# Side-chain changes in a minibinder against chorismate mutase

The binder covers a mostly helical surface of a gammaproteobacterial chorismate mutase, where a nonpolar patch adjoins a methionine-bearing loop and is bordered by charged and polar side chains. The binder has 64 residues and presents two helices and an N-terminal loop.

Target sequence: MNMTRHQQISPATPSTILQPMRDQLDRINTHLVDLLGERMSVCMEIAELKAAHDIPMMQPKRIVQVMDQLASHASKVGLRPDYVQSVFKLIIEETCNQEERLIQQRLGQGQRS

Starting binder sequence: SEEMLETPEEEREYEAAIREYKRLVREYERMGGRGAQAIANMLKVTLSLLEFYYNRYSRKAQQQ

Backbone model:
Amino acid sequence: MNMTRHQQISPATPSTILQPMRDQLDRINTHLVDLLGERMSVCMEIAELKAAHDIPMMQPKRIVQVMDQLASHASKVGLRPDYVQSVFKLIIEETCNQEERLIQQRLGQGQRS
Amino acid sequence: SEEMLETPEEEREYEAAIREYKRLVREYERMGGRGAQAIANMLKVTLSLLEFYYNRYSRKAQQQ
Repeated sequence: MNMTRHQQISPATPSTILQPMRDQLDRINTHLVDLLGERMSVCMEIAELKAAHDIPMMQPKRIVQVMDQLASHASKVGLRPDYVQSVFKLIIEETCNQEERLIQQRLGQGQRS
Repeated sequence: SEEMLETPEEEREYEAAIREYKRLVREYERMGGRGAQAIANMLKVTLSLLEFYYNRYSRKAQQQ
């Protein structure tokens, strides 16, 4: 532990200059992971409801619409559309994998609520 | 049945969308240039997701 860094404000150094920005990125990364977790929880709740009712397959028109909306929003925030679409492709694929596991677990457990 | 895909109409819609996107990707890649390739790259991402859904919901659910 370097007490000198805490008790005395040293002249700015390359490491010290970047630390507030690194702290900000750490908070942003934490919020991103929190949002991914929240998204997964909502999707898993929806999947349970669909398993209890007639569950329609995701329509191709809806997939196209979602991907187009993501591309449009990416442009608004100055990000490449194909990059943002690729990020969400990964998010969506993992969600589908977890939904499939939930459905298989529910069937293997024989209708336990 | 345990199949969540209830109608052949949905399967046909995926097949049609996939064929359309594959044609569009080929067209933009044949045009060449950075602009056409950028569009092809976007189309490939959506195509991959369409194929992911088609393969996991229509075929595997039918086998189970």

Every structure and effect described here comes from computational prediction, not measurement. Each round modifies the incumbent, the best design so far, and all changed residues belong to the binder.

## Round 1: Y14→W/L49→T/F52→N

In helix 1, Y14 hydrogen-bonds to the backbone of target M58 and rests against P60 and I63. In helix 2, L49 touches target I63, M67 and I92, while F52 touches target E93 and C96. The short version for this trio: likely little change in predicted binding, so the starting design stays.

W14 trades the hydrogen bond for contact with target Q59, T49 loses target I92, and N52 hydrogen-bonds to target E93 but leaves C96. Gains and losses may offset one another.

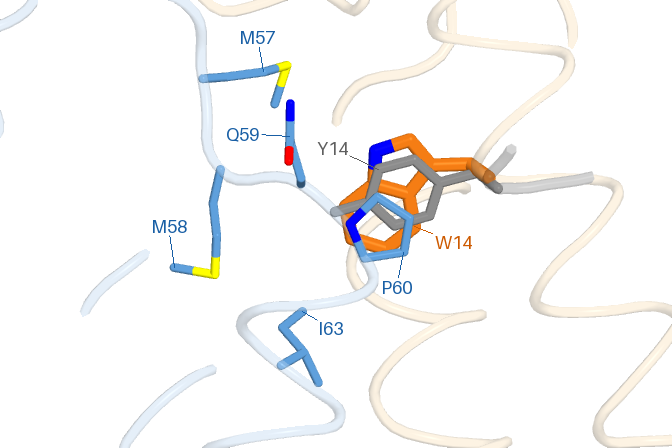
Y14→W beside target M58, Q59, P60 and I63, with the old side chain gray, the new one orange and target residues blue. These views use one predicted model apiece and draw its polar contacts as dashes; some don't hold up in repeat predictions, and the text doesn't count them.

## Round 2: T46→Y/F52→H/Y57→L

Along helix 2, T46 meets target M67, F52 meets target E93 and C96, and Y57 meets target M57. The predicted verdict on this variant is a severely impaired binder, and it is discarded.

No reliable placement on the target emerges. Tyrosine may be too bulky for position 46, but its effect cannot be separated from the others.

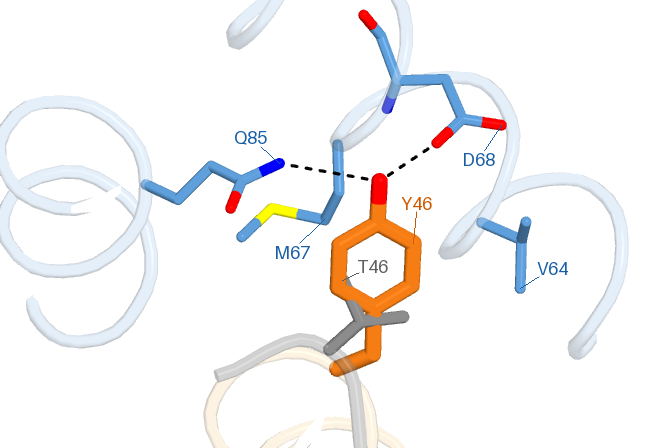
T46→Y with target V64, M67, D68 and Q85.

## Round 3: M42→Q

M42, in helix 2, lies against target P81 and D82. The change reads as a gain for predicted binding, and the variant becomes the incumbent.

Q42 keeps the same neighbors, and binder E6 now reaches target M57. A flexible polar amide plausibly suits the edge of an aspartate better than methionine does.

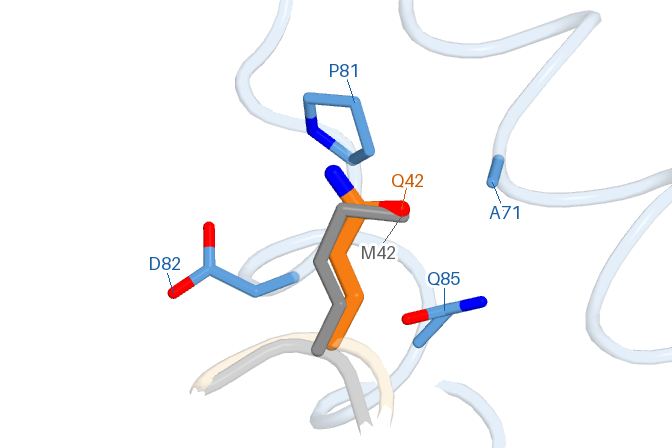
M42→Q with target A71, P81, D82 and Q85.

## Round 4: E10→Q/L50→V/F52→K

E10, in helix 1, hydrogen-bonds to target Q59. L50 sits against target P60 and I63, and F52 against target E93 and C96. In this binder, the combination sharply reduces predicted binding and is dropped.

The modelled complex is too uncertain to yield contacts. Shortening position 50 and putting a charge at 52 could both weaken nonpolar packing.

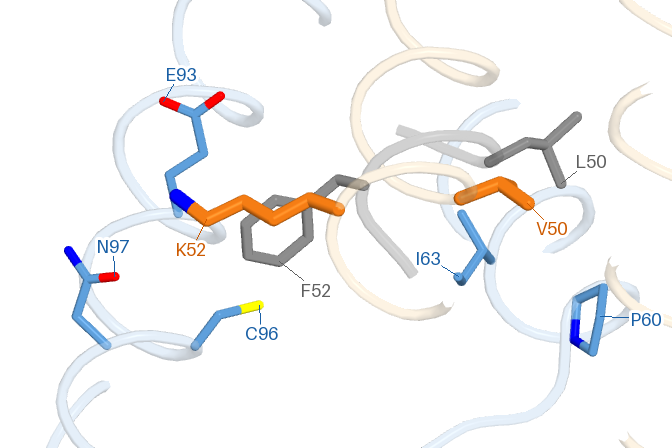
F52→K and L50→V with target P60, I63, E93 and C96.

## Round 5: L49→F/F52→D/Y57→N

L49 occupies the patch formed by target I63, M67 and I92, while F52 covers target E93 and C96 and Y57 touches target M57. Relative to the incumbent, these changes make the computed interaction far weaker, and none is kept.

The binder has no dependable position. Possible causes include crowding at 49, repulsion between D52 and target E93, and lost packing at 57.

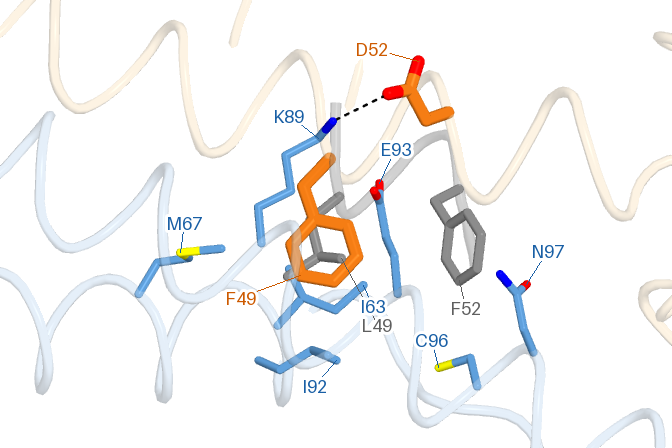
L49→F and F52→D with target I63, M67, I92, E93 and C96.

## Round 6: Q42→I

Q42 adjoins target P81 and D82. The variant's modelled engagement with the target fades steeply, so glutamine stays.

New contacts cannot be assigned with confidence. Since nonpolar methionine is tolerated here, shape may matter as well as polarity: isoleucine branches next to the backbone, whereas methionine and glutamine are longer and more flexible.

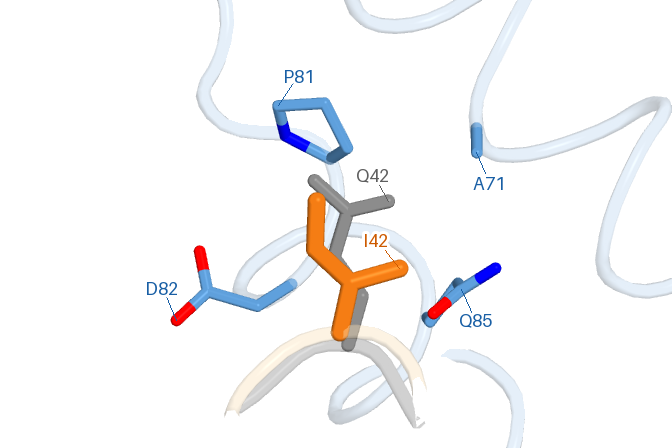
Q42→I with target A71, P81, D82 and Q85.

## Round 7: E3→A/Y14→F

Loop residue E3 has no lasting target contact, while Y14 hydrogen-bonds to the target M58 backbone and touches P60 and I63. In short, predicted binding is about the same, and the incumbent stands.

A3 grazes target I103. F14 retains the ring contacts without the hydrogen bond, which suggests that the hydroxyl is dispensable.

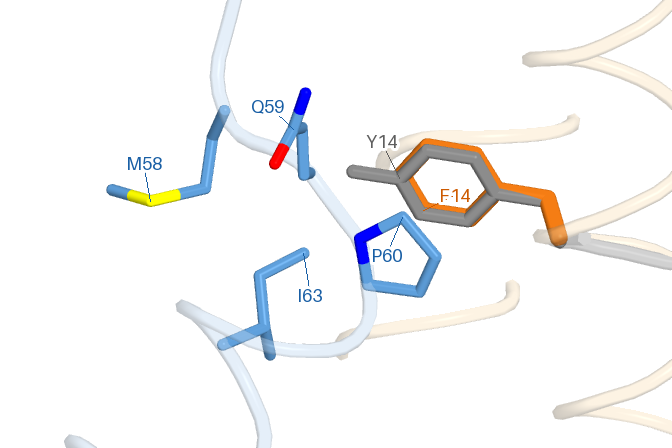
Y14→F with target M58, Q59, P60 and I63.

## Round 8: E2→A/L43→A

Neither E2, in the loop, nor L43, in helix 2, touches the target consistently. The computed verdict is an improved binder, and both changes are carried forward.

The alanines also make no steady contact. Binder Q42 gains target Q85, while binder E6 and T46 lose target M57 and M67, respectively. These shifts do not clearly explain the gain, which may reflect how the binder's helices settle.

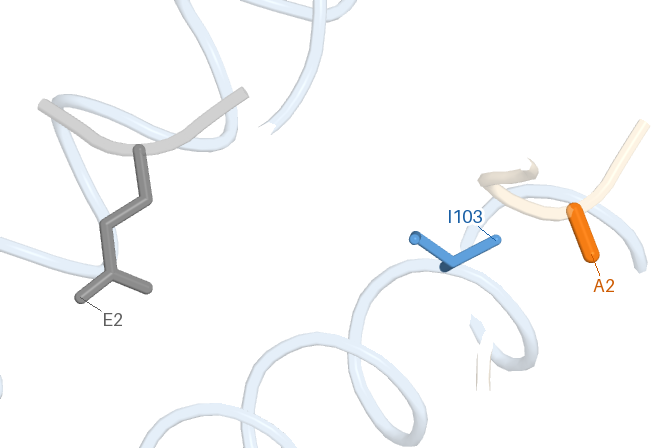
E2→A near target I103, with the old binder laid onto the new pose.

## Round 9: R19→A

R19 sits in helix 1 without a regular partner on the target. The change appears to be a non-event for predicted binding and is not adopted.

A19 has no partner either, consistent with a position outside the interface.

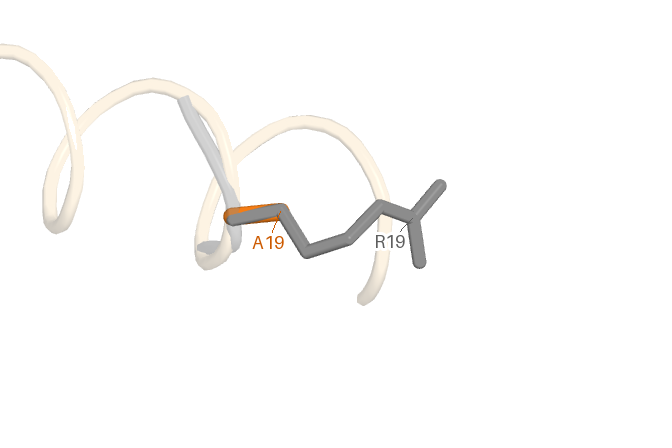
R19→A, with no target residue close enough to be drawn.

## Round 10: A43→L/S48→E/F52→M

A43 makes no steady contact, S48 in helix 2 touches target K89, and F52 touches target E93 and C96. Here the changes greatly reduce expected binding, and the incumbent remains.

E48 forms a salt bridge with target K89 and M52 keeps the phenylalanine's partners, so the contacts do not explain the loss. Restoring L43 partly reverses round 8 and may contribute, although it is not tested alone.

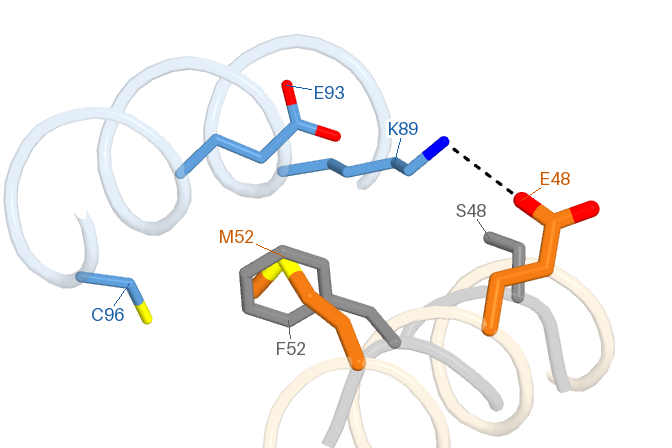
F52→M and S48→E with target K89, E93 and C96.

## Round 11: Y21→H

Y21, in helix 1, leans on target V64. Relative to the incumbent, histidine makes the predicted interaction neither clearly stronger nor weaker, so tyrosine stays.

H21 still meets target V64, and binder T46 picks up target V64 and M67. A smaller, more polar ring seems sufficient here.

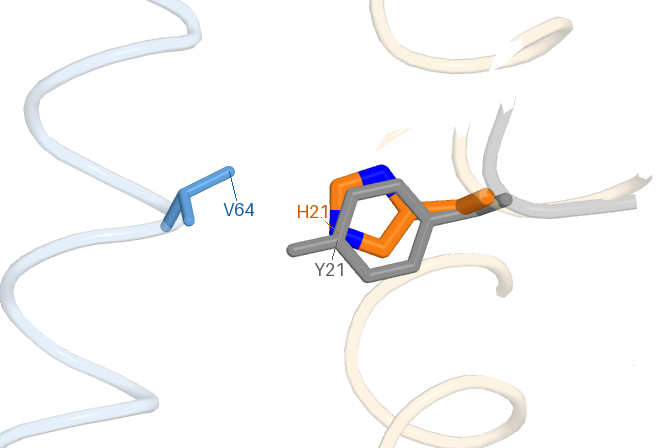
Y21→H with target V64.

## Round 12: Y14→W/S48→Y

Y14 engages the target M58 backbone, P60 and I63, while S48 touches target K89. This variant's predicted engagement fades, and it is set aside.

W14 again loses the hydrogen bond and reaches target Q59. Y48 adds a hydrogen bond to target E93, but binder Y53 loses target M57. Because W14 appears in a neutral variant in round 1, bulk at 48 is a plausible cause, though the backgrounds differ.

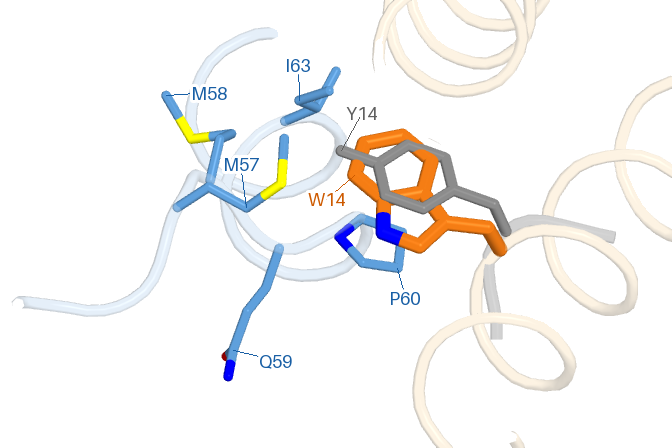
Y14→W with target M57, M58, Q59, P60 and I63.

## Round 13: E6→W/L50→M

Loop residue E6 has no stable contact in the incumbent, and L50 rests on target P60 and I63. The short version for this pair: predicted binding hardly moves, and neither change is kept.

W6 finds no steady partner, and M50 touches only target I63. Binder M4 gains target E100 and Q104, while binder L5 and Y53 lose target M57. The interface seems to rearrange without net benefit.

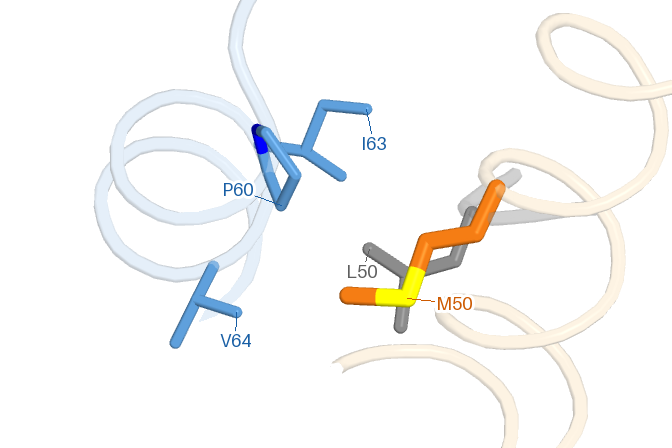
L50→M with target P60, I63 and V64.

## Round 14: Y57→I

Y57, late in helix 2, lies against target M57. The verdict from the prediction is an impaired binder, so tyrosine is retained.

I57 still touches target M57, but binder L5 no longer does. The broad aromatic ring may support this end of the interface better than a short, branched side chain.

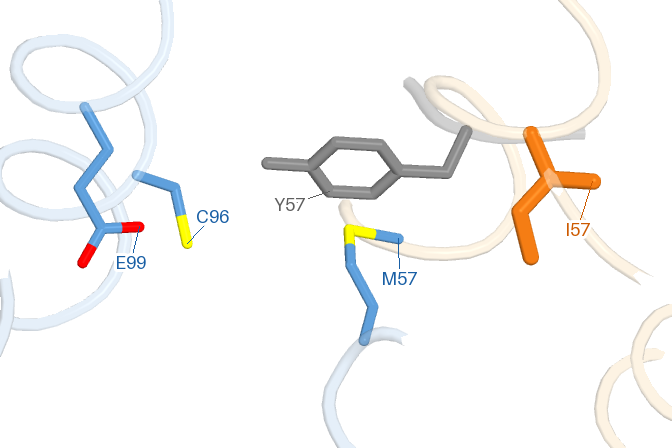
Y57→I with target M57, C96 and E99.

## Round 15: E3→A/E6→L/N55→R

In the incumbent, E3 touches target I103, while E6 and helix 2 residue N55 lack steady contacts. Together the changes make the modelled interaction stronger, and this variant becomes the incumbent.

A3 leaves target I103 and binder M4 takes it up. L6 brushes target M57 as binder L5 and Y53 lose it, and R55 has no regular partner. Removing two acids and adding a base may ease the approach to the target's acidic rim, but no single change can be credited.

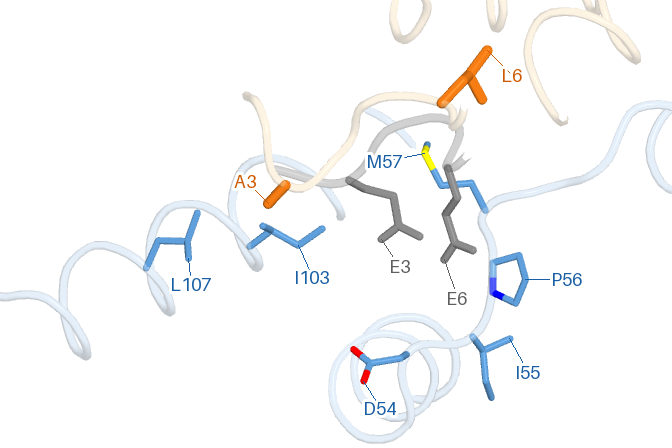
E3→A and E6→L with target P56, M57, I103 and L107.

## Round 16: Q42→E/S48→E/F52→M

Q42 contacts target P81, D82 and Q85, S48 contacts target K89, and F52 contacts target E93 and C96. The set amounts to a non-event for computed binding, and the incumbent holds.

E42 loses target Q85, E48 forms a salt bridge with target K89, and M52 preserves the packing. The last two changes also occur in round 10, which points toward L43 as the liability there, although other differences prevent a firm assignment.

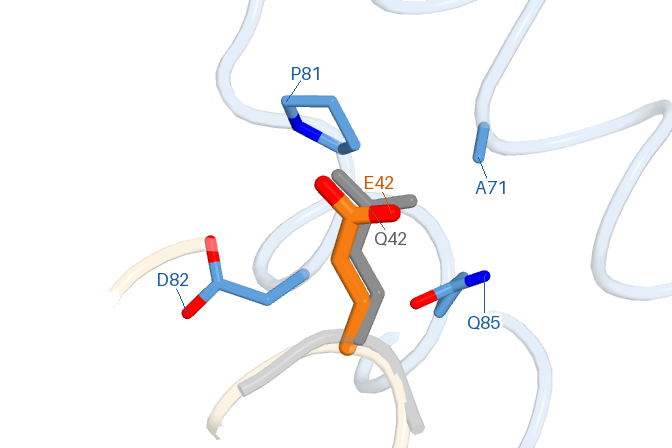
Q42→E with target A71, P81, D82 and Q85.

## Round 17: Y21→Q/A38→D/F52→M

Y21 touches target V64, A38 in helix 2 has no consistent contact, and F52 covers target E93 and C96. In this binder, the combination boosts predicted binding and is carried forward.

Q21 only skims target V64, D38 has no steady partner, M52 keeps the same neighbors, and binder Y53 loses target M58. The contacts do not account for the gain, and the three contributions remain unresolved.

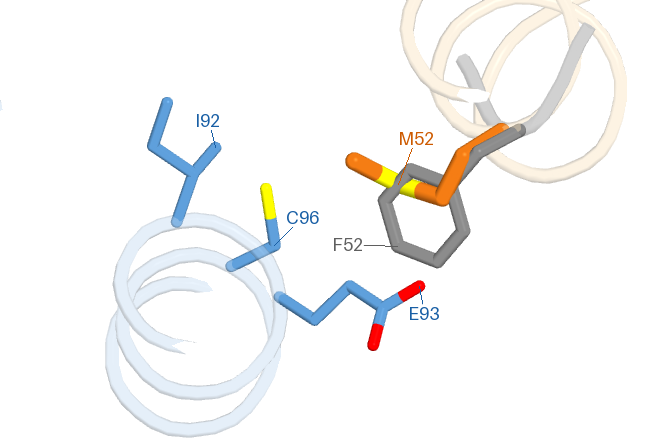
F52→M with target I92, E93 and C96.

## The resulting design

The round 17 variant is the best overall, with predicted binding far better than at the start. It carries E2→A/E3→A/E6→L/Y21→Q/A38→D/M42→Q/L43→A/F52→M/N55→R.

Final binder sequence: SAAMLLTPEEEREYEAAIREQKRLVREYERMGGRGAQDIANQAKVTLSLLEMYYRRYSRKAQQQ

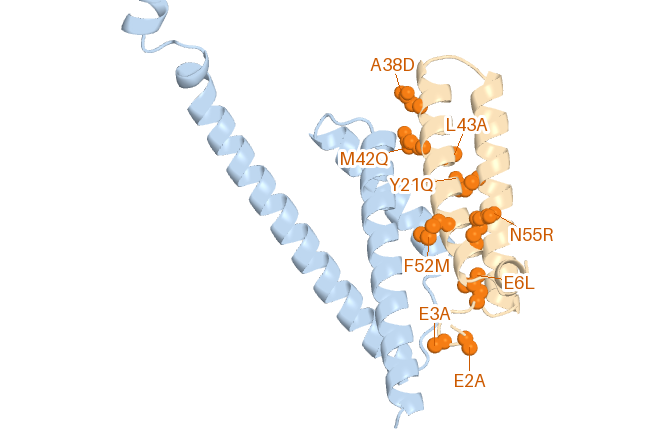
The whole final complex, with the target pale blue, the binder pale orange and side chains that differ from the start as orange spheres.

## What this target wants from a binder

The predictions favor a largely nonpolar helix face, with binder V45, T46, L49, L50 and Y53 covering target P60, I63, V64, M67 and I92. Helix 1 adds an aromatic ring at 14 against target P60 and I63, and its hydrogen bond appears optional. Phenylalanine or methionine suits position 52, beside target E93 and C96.

At one end, the predictions favor glutamine at 42, next to target P81 and Q85. At the other, they prefer tyrosine to isoleucine at 57, where it meets target M57 and, in the final design, hydrogen-bonds to target E100. Binder R56, never varied, pairs with target N97 and E100. A less acidic N-terminal loop, with M4 on target I103 and L6 on target M57, accompanies predicted gains, as does alanine at 43, though only in combined changes.

The clearest choices to avoid are isoleucine at 42 or 57. With less certainty, the predictions disfavor large rings at 46, 48 or 49, histidine or a charge at 52, and leucine at 43. An added salt bridge or hydrogen bond from position 48 never coincides with better predicted binding.